# Reading an antibody interface on CHERP

The surface that this antibody Fv covered on human calcium homeostasis endoplasmic reticulum protein (CHERP) was mostly helical, with a few loop residues. It presented several lysines and arginines, an aspartate, and a mixture of polar, aromatic and aliphatic side chains. All structures and binding outcomes here came from building and assessing computer models, not from measurement.

Target sequence: ETQLDMNEFDNLLQPIIDTCTKDAISAGKNWMFSNAKSPPHCELMAGHLRNRITADGAHFELRLHLIYLINDVLHHCQRKQARELLAALQKVVVPIYCTSFLAVEEDKQQKIARLLQLWEKNGYFDDSIIQQLQSPALGLG

Starting design: VH: EVQLVQSGAEVKKPGESLRISCKGSGYTFTSYHIHWVRQAPGQGLEWMGAIQPSGGTTGYNQKFKGRVTISADKSISTAYLQWSSLKASDTAMYYCARDFWEGWEEYFDYWGQGTLVTVSS VL: AIQLTQSPSSLSASVGDRVTITCSATYEVNILYWYLQKPGQSPQLLIYDASERATGVPDRFSGSGSGTDFTLKISRVEAEDVGVYYCQQWDVYPLTFGQGTKVEIK

Folding the sequences together gives this model.
């Protein structure tokens, strides 16, 4: 019953993955908000992003650029009070963040860790989720 | 090396039209927004608006909406600020600035050298 | 629009002095910058995200603060630090700058 055009979603994700401009991010974000029609729709979009980011063989730029998309969506969920989309992203953020953090060396880890600081400051996630993000190896386990 | 090179100083009379330019080099022009910031003589900085060169989408500070037009020609990596009818109060230094963005970091990382526009009778 | 008010409007310092400049916002700000405009030059970024130094900025410059109150400090002022300092917010459009703080070195 839940209907989403995943080909259209992937077509919007590809420019984000490849070049990751503000405009590409905005197009992906706008599509996600236009399709956030119900909790199952939101969960399908969030799950798709999790699958792409955590896939074996996903390179760092793909992971990072789609995390940038997630960050922009989180910001706008708070401003638009889009609770269902926010909740869907909350369910997938731990594997997304932790897989990406553990896949890289310290200088890139520091870059990703600054994002966690931003997420804490903005209150996107409860303490349980933040604790898992702060201990990436435990968050995956 | 990234550079934003602006057109030269202009001396104009009230009522005349004017277009000043900001040419970007050393980077992919369509990947970054360009902002315009003005500084009246002896005064502080004031944001005027911005353009997305890839699609031509603009945003304006309401104070300047209808007073100026921001545009770009991506084929020559150039952004423009244009008046159809200048006023003496348009006398100012005008800067373009590149909007660096990388996920959660955003700032003006490069600025043009400025274009002084003097409007007097 | 978010108004940013800087204090002081101007100051005079000797080389080696500690300089403190404040920026107060009319609404809560999460995204705050500091710029220096040296005489005859374009503005240049010093601090982004309230406390992060831009590339090439000496560590004598530091930023702090959150909410509506932000501070730029120069731990030991040098002659080259002369100019006008601006805070700027990017939380909402229109983007706004503080009115500036002129720093003179005597």
């Amino acid at each position: 019953e839940t209907q989403l055009d995943m080909n259209e979603f992937d077509n919007l994700l590809q420019p984000i993955i490849d070049t990751c401009t503000k405009d590409a991010i905005s197009a992906g974000k706008n599509w996600m908000f236009s399709n956030a029609k119900s909790p199952p729709h939101c969960e399908l979009m969030a799950g798709h992003l999790r699958n792409r980011i955590t896939a074996d063989g996903a390179h760092f730029e793909l992971r990072l650029h789609l995390i940038y998309l997630i960050n922009d969506v989180l910001h706008h969920c708070q401003r638009k009070q889009a609770r269902e989309l926010l909740a869907a992203l909350q369910k997938v953020v731990v594997p997304i963040y932790c897989t990406s953090f553990l896949a890289v060396e310290e200088d890139k880890q520091q870059k990703i860790a600054r994002l966690l600081q931003l997420w804490e400051k903005n209150g996107y996630f409860d303490d349980s989720i933040i604790q898992q993000l702060q201990s990436p190896a435990l968050g995956l386990g | 090396e990234v550079q934003l090179v602006q057109s030269g100083a202009e001396v104009k009379k009230p009522g005349e039209s004017l277009r000043i330019s900001c040419k970007g080099s050393g980077y992919t022009f369509t990947s970054y927004h360009i902002h315009w910031v003005r500084q009246a003589p002896g005064q502080g900085l004031e944001w005027m608006g911005a353009i997305q060169p890839s699609g031509g989408t603009t945003g304006y500070n309401q104070k300047f909406k209808g007073r100026v037009t921001i545009s770009a020609d991506k084929s020559i990596s150039t952004a423009y600020l244009q008046w159809s009818s200048l006023k003496a109060s348009d006398t100012a230094m005008y800067y373009c600035a590149r909007d660096f963005w990388e996920g959660w970091e955003e700032y003006f990382d490069y600025w043009g050298q400025g274009t002084l526009v003097t409007v007097s009778s | 629009a978010i108004q940013l008010t800087q204090s002081p409007s101007s100051l005079s310092a000797s080389v080696g002095d500690r300089v403190t400049i404040t920026c107060s916002a009319t609404y809560e700000v999460n995204i705050l910058y500091w710029y220096l405009q040296k005489p005859g030059q374009s503005p240049q970024l010093l601090i982004y995200d309230a406390s992060e130094r831009a590339t090439g900025v000496p560590d004598r410059f530091s930023g702090s603060g959150s909410g509506t109150d932000f501070t730029l400090k120069i731990s030991r002022v040098e002659a080259e630090d002369v100019g006008v300092y601006y805070c700027q917010q990017w939380d909402v459009y229109p983007l706004t700058f503080g009115q500036g703080t002129k720093v003179e070195i005597k």

Numbering runs sequentially along each chain, without an antibody scheme. Binder residues are labelled heavy or light, and unlabelled residues belong to the target.

At the start, heavy D99 and heavy E106 formed salt bridges with K22, while heavy W101 lay against C20, T21, K22, I25 and Y68. Heavy H33, heavy Q52 and heavy S54 hydrogen-bonded to D23. Other CDR-H3 residues reached the helix running from K111 to L118, and the light chain met R79 and R114. Each variant was made from, and compared with, the best design up to that point, called the baseline.

## 1. Heavy H33Y

Heavy H33Y, in CDR-H1, was predicted to boost binding and was carried forward. The histidine had rested against K22 and hydrogen-bonded to D23. Tyrosine did both and also packed against D23, so its larger ring may have covered this charged pair better. Elsewhere, light N30 gained a hydrogen bond to Q78, while heavy Q52 lost its hold on D23 and heavy W101 left Y68.

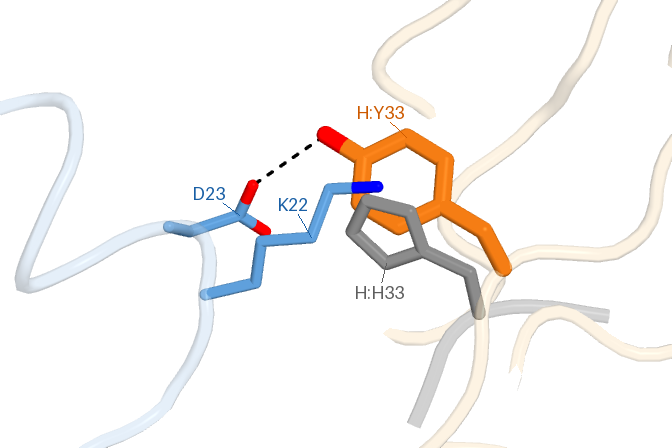
Heavy H33Y is shown beside K22 and D23, with the old side chain gray, the new one orange and target residues blue. The close-ups each come from a single predicted structure, whose polar contacts are dashed; a bond that most other predictions lack is treated as absent in the text.

## 2. Heavy E102M

With heavy E102M, in CDR-H3, the modelled interaction got far weaker, and the baseline stood. Glutamate had contacted Y68 and formed a salt bridge with K111, which uncharged methionine cannot do. Losing that charge was a plausible cause, but the variant could not be placed reliably on the target, leaving its contacts unknown.

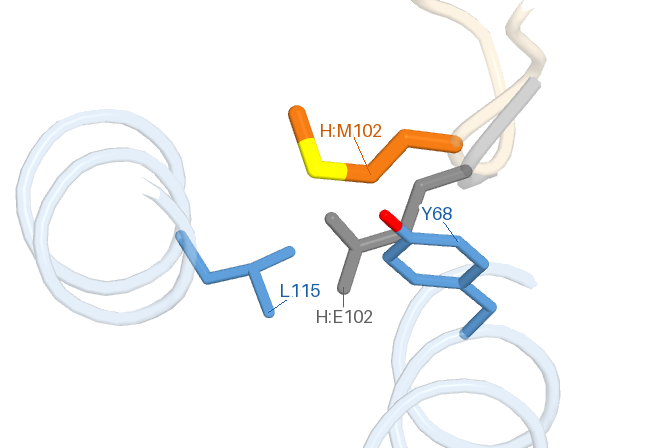
Heavy E102M is shown near Y68 and L115, with the old binder laid onto the new pose.

## 3. Heavy W104A

The CDR-H3 edit heavy W104A was computed to be favorable and entered the baseline. Tryptophan had spread across Y68, L115 and L118, whereas alanine touched only L115. In exchange, light D49 and light E52 gained salt bridges with R114. The bulky indole may have kept these CDR-L2 acids from pairing with the arginine.

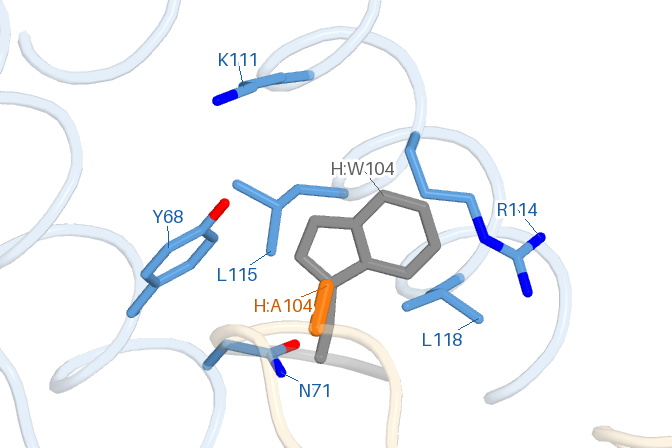
Heavy W104A is shown among Y68, N71, K111, R114, L115 and L118.

## 4. Light E28N

Light E28N, in CDR-L1, left predicted binding about the same and was not kept. Asparagine preserved the backbone hydrogen bond with R79 seen for glutamate, and neighbouring light Y27 gained contact with that arginine. The negative charge at this position seemed dispensable.

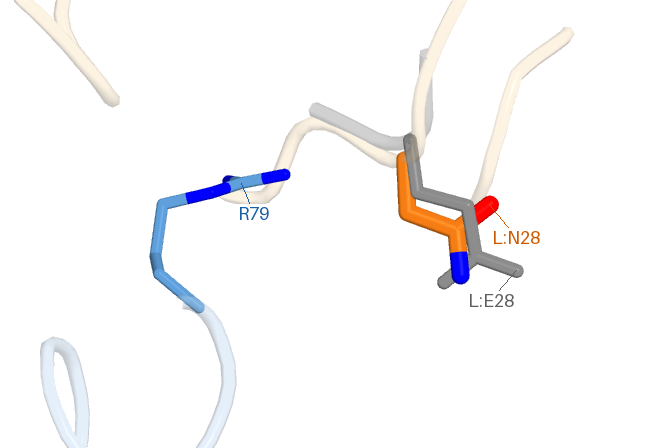
Light E28N is shown beside R79.

## 5. Heavy A104I

Heavy A104I slightly underperformed in silico, so alanine stayed. Isoleucine reached beyond L115 to Y68, N71, R114 and L118, and light Y27 gained contact with R79. However, light E52 lost both its packing and its salt bridge with R114. As with tryptophan, extra hydrophobic contact here appeared to come at the expense of charge pairing.

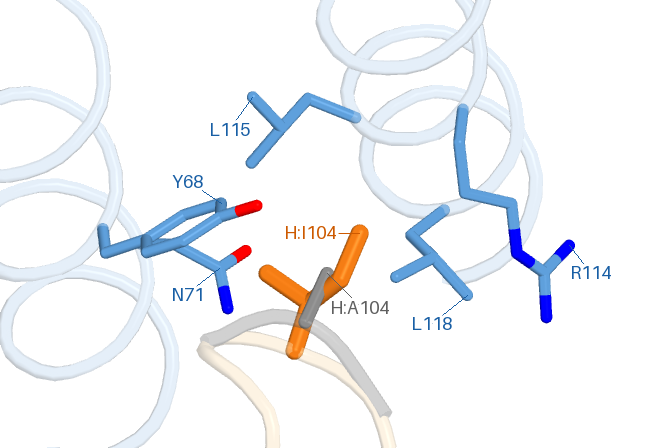
Heavy A104I is shown with Y68, N71, R114, L115 and L118.

## 6. Light E28D

The modelled interaction was essentially unchanged by light E28D, and the baseline remained. Aspartate carried the same charge on a shorter side chain and retained the backbone hydrogen bond with R79. Light V92 lost contact with R79 at no evident cost.

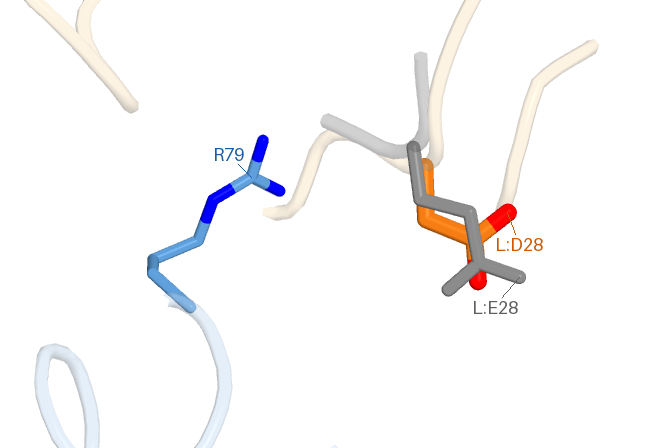
Light E28D is shown next to R79.

## 7. Light E28Q

The light E28Q variant was expected to be a slightly stronger binder and became the baseline. Glutamine has the length of glutamate without its charge. It made the same backbone hydrogen bond with R79 as every other residue tried here, so the contacts did not explain the small gain.

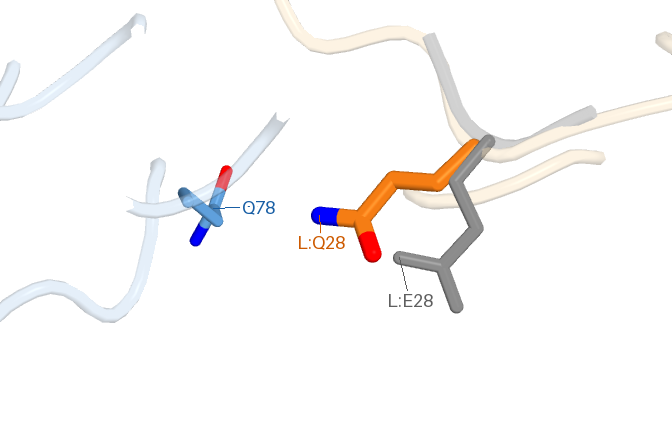
Light E28Q is shown near Q78.

## 8. Heavy Q52S/W101Q and light D49E

Together, heavy Q52S/W101Q and light D49E were predicted to diminish binding greatly, and none was kept. In the baseline, heavy Q52 in CDR-H2 had only grazed D23, heavy W101 had covered C20, T21, K22 and I25, and light D49 had paired with R114. The variant yielded no dependable bound structure. Trading a broad ring for a flexible amide may have cost packing, but the shorter serine or the longer acid could also have contributed.

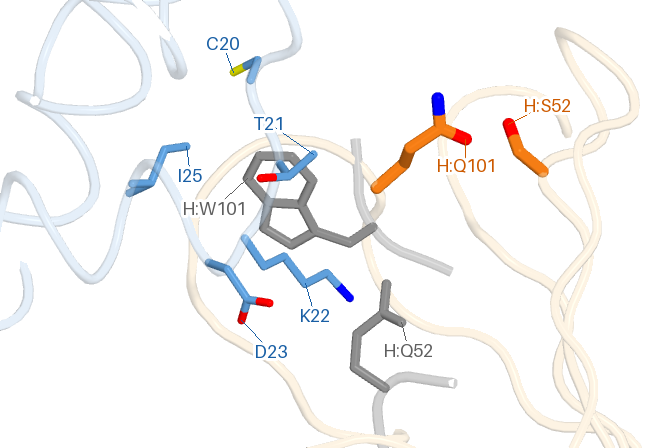
Heavy Q52S/W101Q is shown with C20, T21, K22, D23 and I25.

## 9. Heavy A104N

Heavy A104N performed about as well as the baseline in silico and was set aside. Asparagine added Y68 and L118 to alanine's contact with L115, while heavy E105 lost packing against R114, and light D91 and light V92 lost packing against R79. These changes may have cancelled out. Unlike isoleucine, this modest polar side chain left the salt bridge between light E52 and R114 intact.

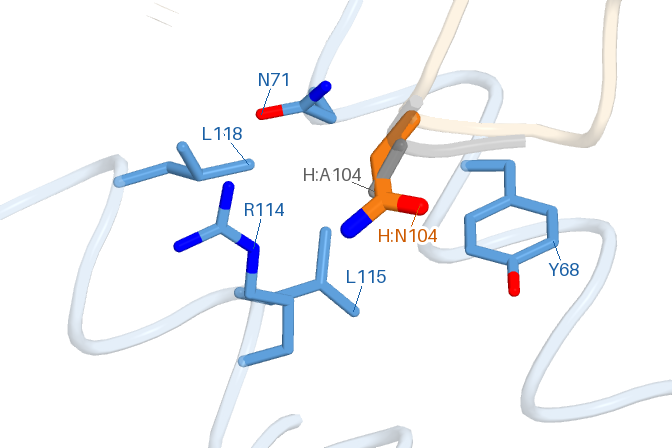
Heavy A104N is shown among Y68, N71, R114, L115 and L118.

## 10. Light I31Y

Light I31Y, in CDR-L1, was computed to be probably unfavorable, and isoleucine was retained. Tyrosine packed against H75, which isoleucine had only brushed. Meanwhile, light D91 lost its backbone hydrogen bond with H75 and its packing against R79, and heavy E105 lost packing against R114. The larger ring may have displaced more useful contacts than it supplied.

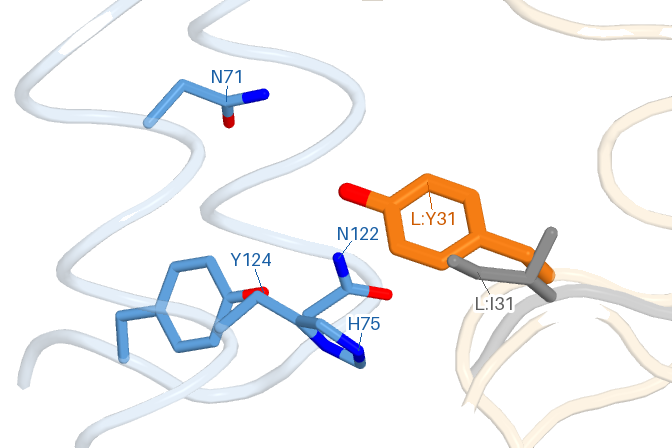
Light I31Y is shown with N71, H75, N122 and Y124.

## 11. Heavy Q52N and light Y27E/V92D

The variant combining heavy Q52N with light Y27E/V92D outperformed the baseline in silico, and all three edits were carried forward. Heavy N52 hydrogen-bonded to D23, which the longer glutamine had scarcely touched. Light Y27 in CDR-L1 had skimmed R79 and light V92 in CDR-L3 had rested against it, but the acids replacing them each formed a salt bridge with it. An arginine's guanidinium group can engage several carboxylates, which makes the gain chemically reasonable, although no edit's share could be separated.

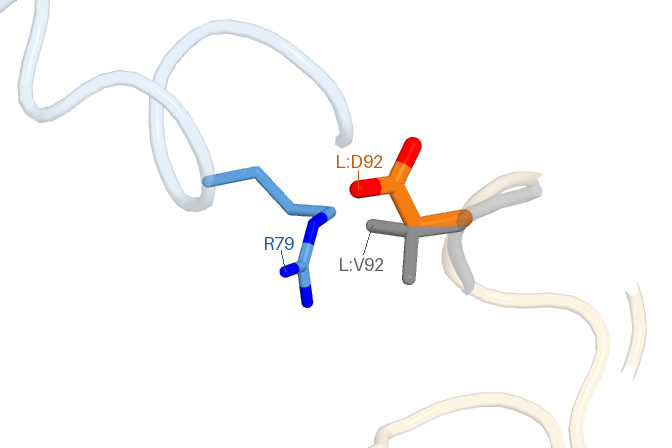
Light V92D is shown beside R79.

## 12. Heavy W101Y

Predicted binding held roughly steady with heavy W101Y, and the baseline kept tryptophan. Tyrosine still met T21 and K22 but gave up C20 and I25. New hydrogen bonds joined light N30 to Y124 and light Y93 to K22, while heavy A104 exchanged L115 for Y68. Those bonds may have offset the smaller ring's reduced coverage.

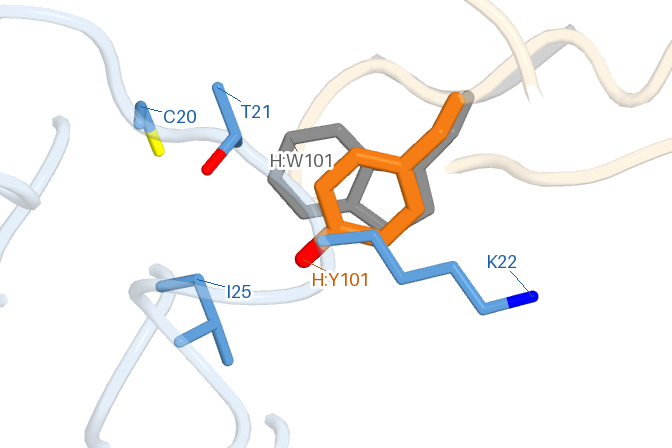
Heavy W101Y is shown with C20, T21, K22 and I25.

## 13. Heavy W101H

Heavy W101H was expected to give a weaker binder and was not adopted. Of tryptophan's partners, histidine kept only K22. Light N30 gained hydrogen bonds to H75 and Y124, and light Y93 to K22, but heavy A104 lost L115. Similar bonds had appeared with tyrosine, suggesting that the still smaller, more polar imidazole gave up too much packing for them to compensate.

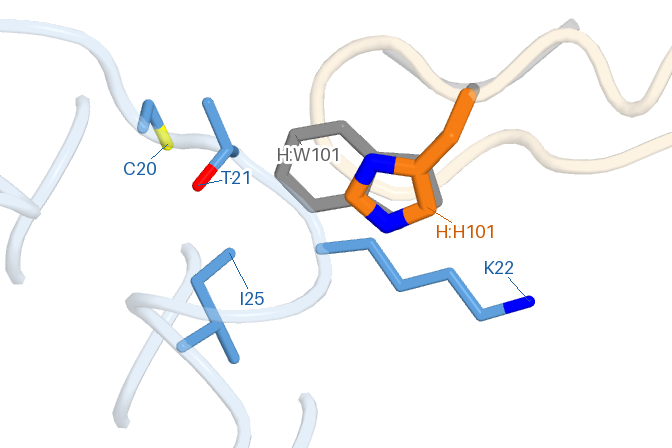
Heavy W101H is shown near C20, T21, K22 and I25.

## 14. Heavy N52H/E102Y/E105Q

Heavy N52H/E102Y/E105Q made the modelled interaction far weaker, leaving the baseline in place. Beforehand, heavy N52 had hydrogen-bonded to D23, heavy E105 had formed a salt bridge with R114, and heavy E102 had by then only marginal contact with Y68 and K111. No trustworthy pose emerged for the variant. Removing two acids facing a basic helix was a plausible cause, though the effects of the individual edits could not be distinguished.

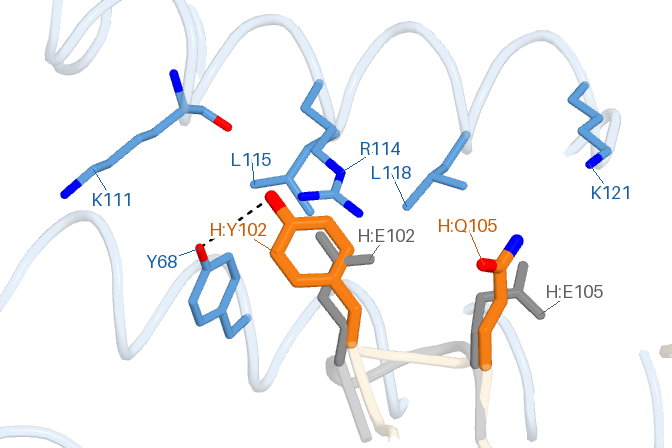
Heavy E102Y/E105Q is shown with Y68, K111, R114, L115, L118 and K121, with the old binder laid onto the new pose.

## What the predictions favored

The best design overall was variant 11, carrying heavy H33Y/Q52N/W104A and light Y27E/E28Q/V92D. It was predicted to bind far better than the starting design.

Final design: VH: EVQLVQSGAEVKKPGESLRISCKGSGYTFTSYYIHWVRQAPGQGLEWMGAINPSGGTTGYNQKFKGRVTISADKSISTAYLQWSSLKASDTAMYYCARDFWEGAEEYFDYWGQGTLVTVSS VL: AIQLTQSPSSLSASVGDRVTITCSATEQVNILYWYLQKPGQSPQLLIYDASERATGVPDRFSGSGSGTDFTLKISRVEAEDVGVYYCQQWDDYPLTFGQGTKVEIK

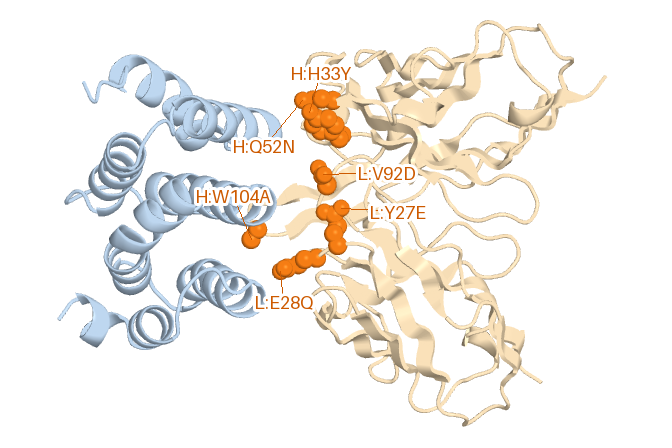
The whole final complex is shown with the target pale blue, the binder pale orange and the side chains that differ from the start as orange spheres.

The predictions favored acidic side chains around the target's basic ones: heavy D99 and heavy E106 at K22; heavy E105, light D49 and light E52 at R114; and light E27, light D91 and light D92 at R79. They also favored keeping heavy E102, despite its faint final contacts. Target D23 suited hydrogen-bond donors, supplied by heavy Y33 and heavy N52.

Side-chain size mattered differently at each position. Heavy 101 did best with a large aromatic, tryptophan or tyrosine, against T21 and K22. Heavy 104 did best with a small residue, alanine or asparagine, while light 28 was tolerant and slightly preferred glutamine. The models argued against removing CDR-H3 acids, shrinking heavy 101 to histidine, placing hydrophobic bulk at heavy 104 and, less certainly, putting tyrosine at light 31.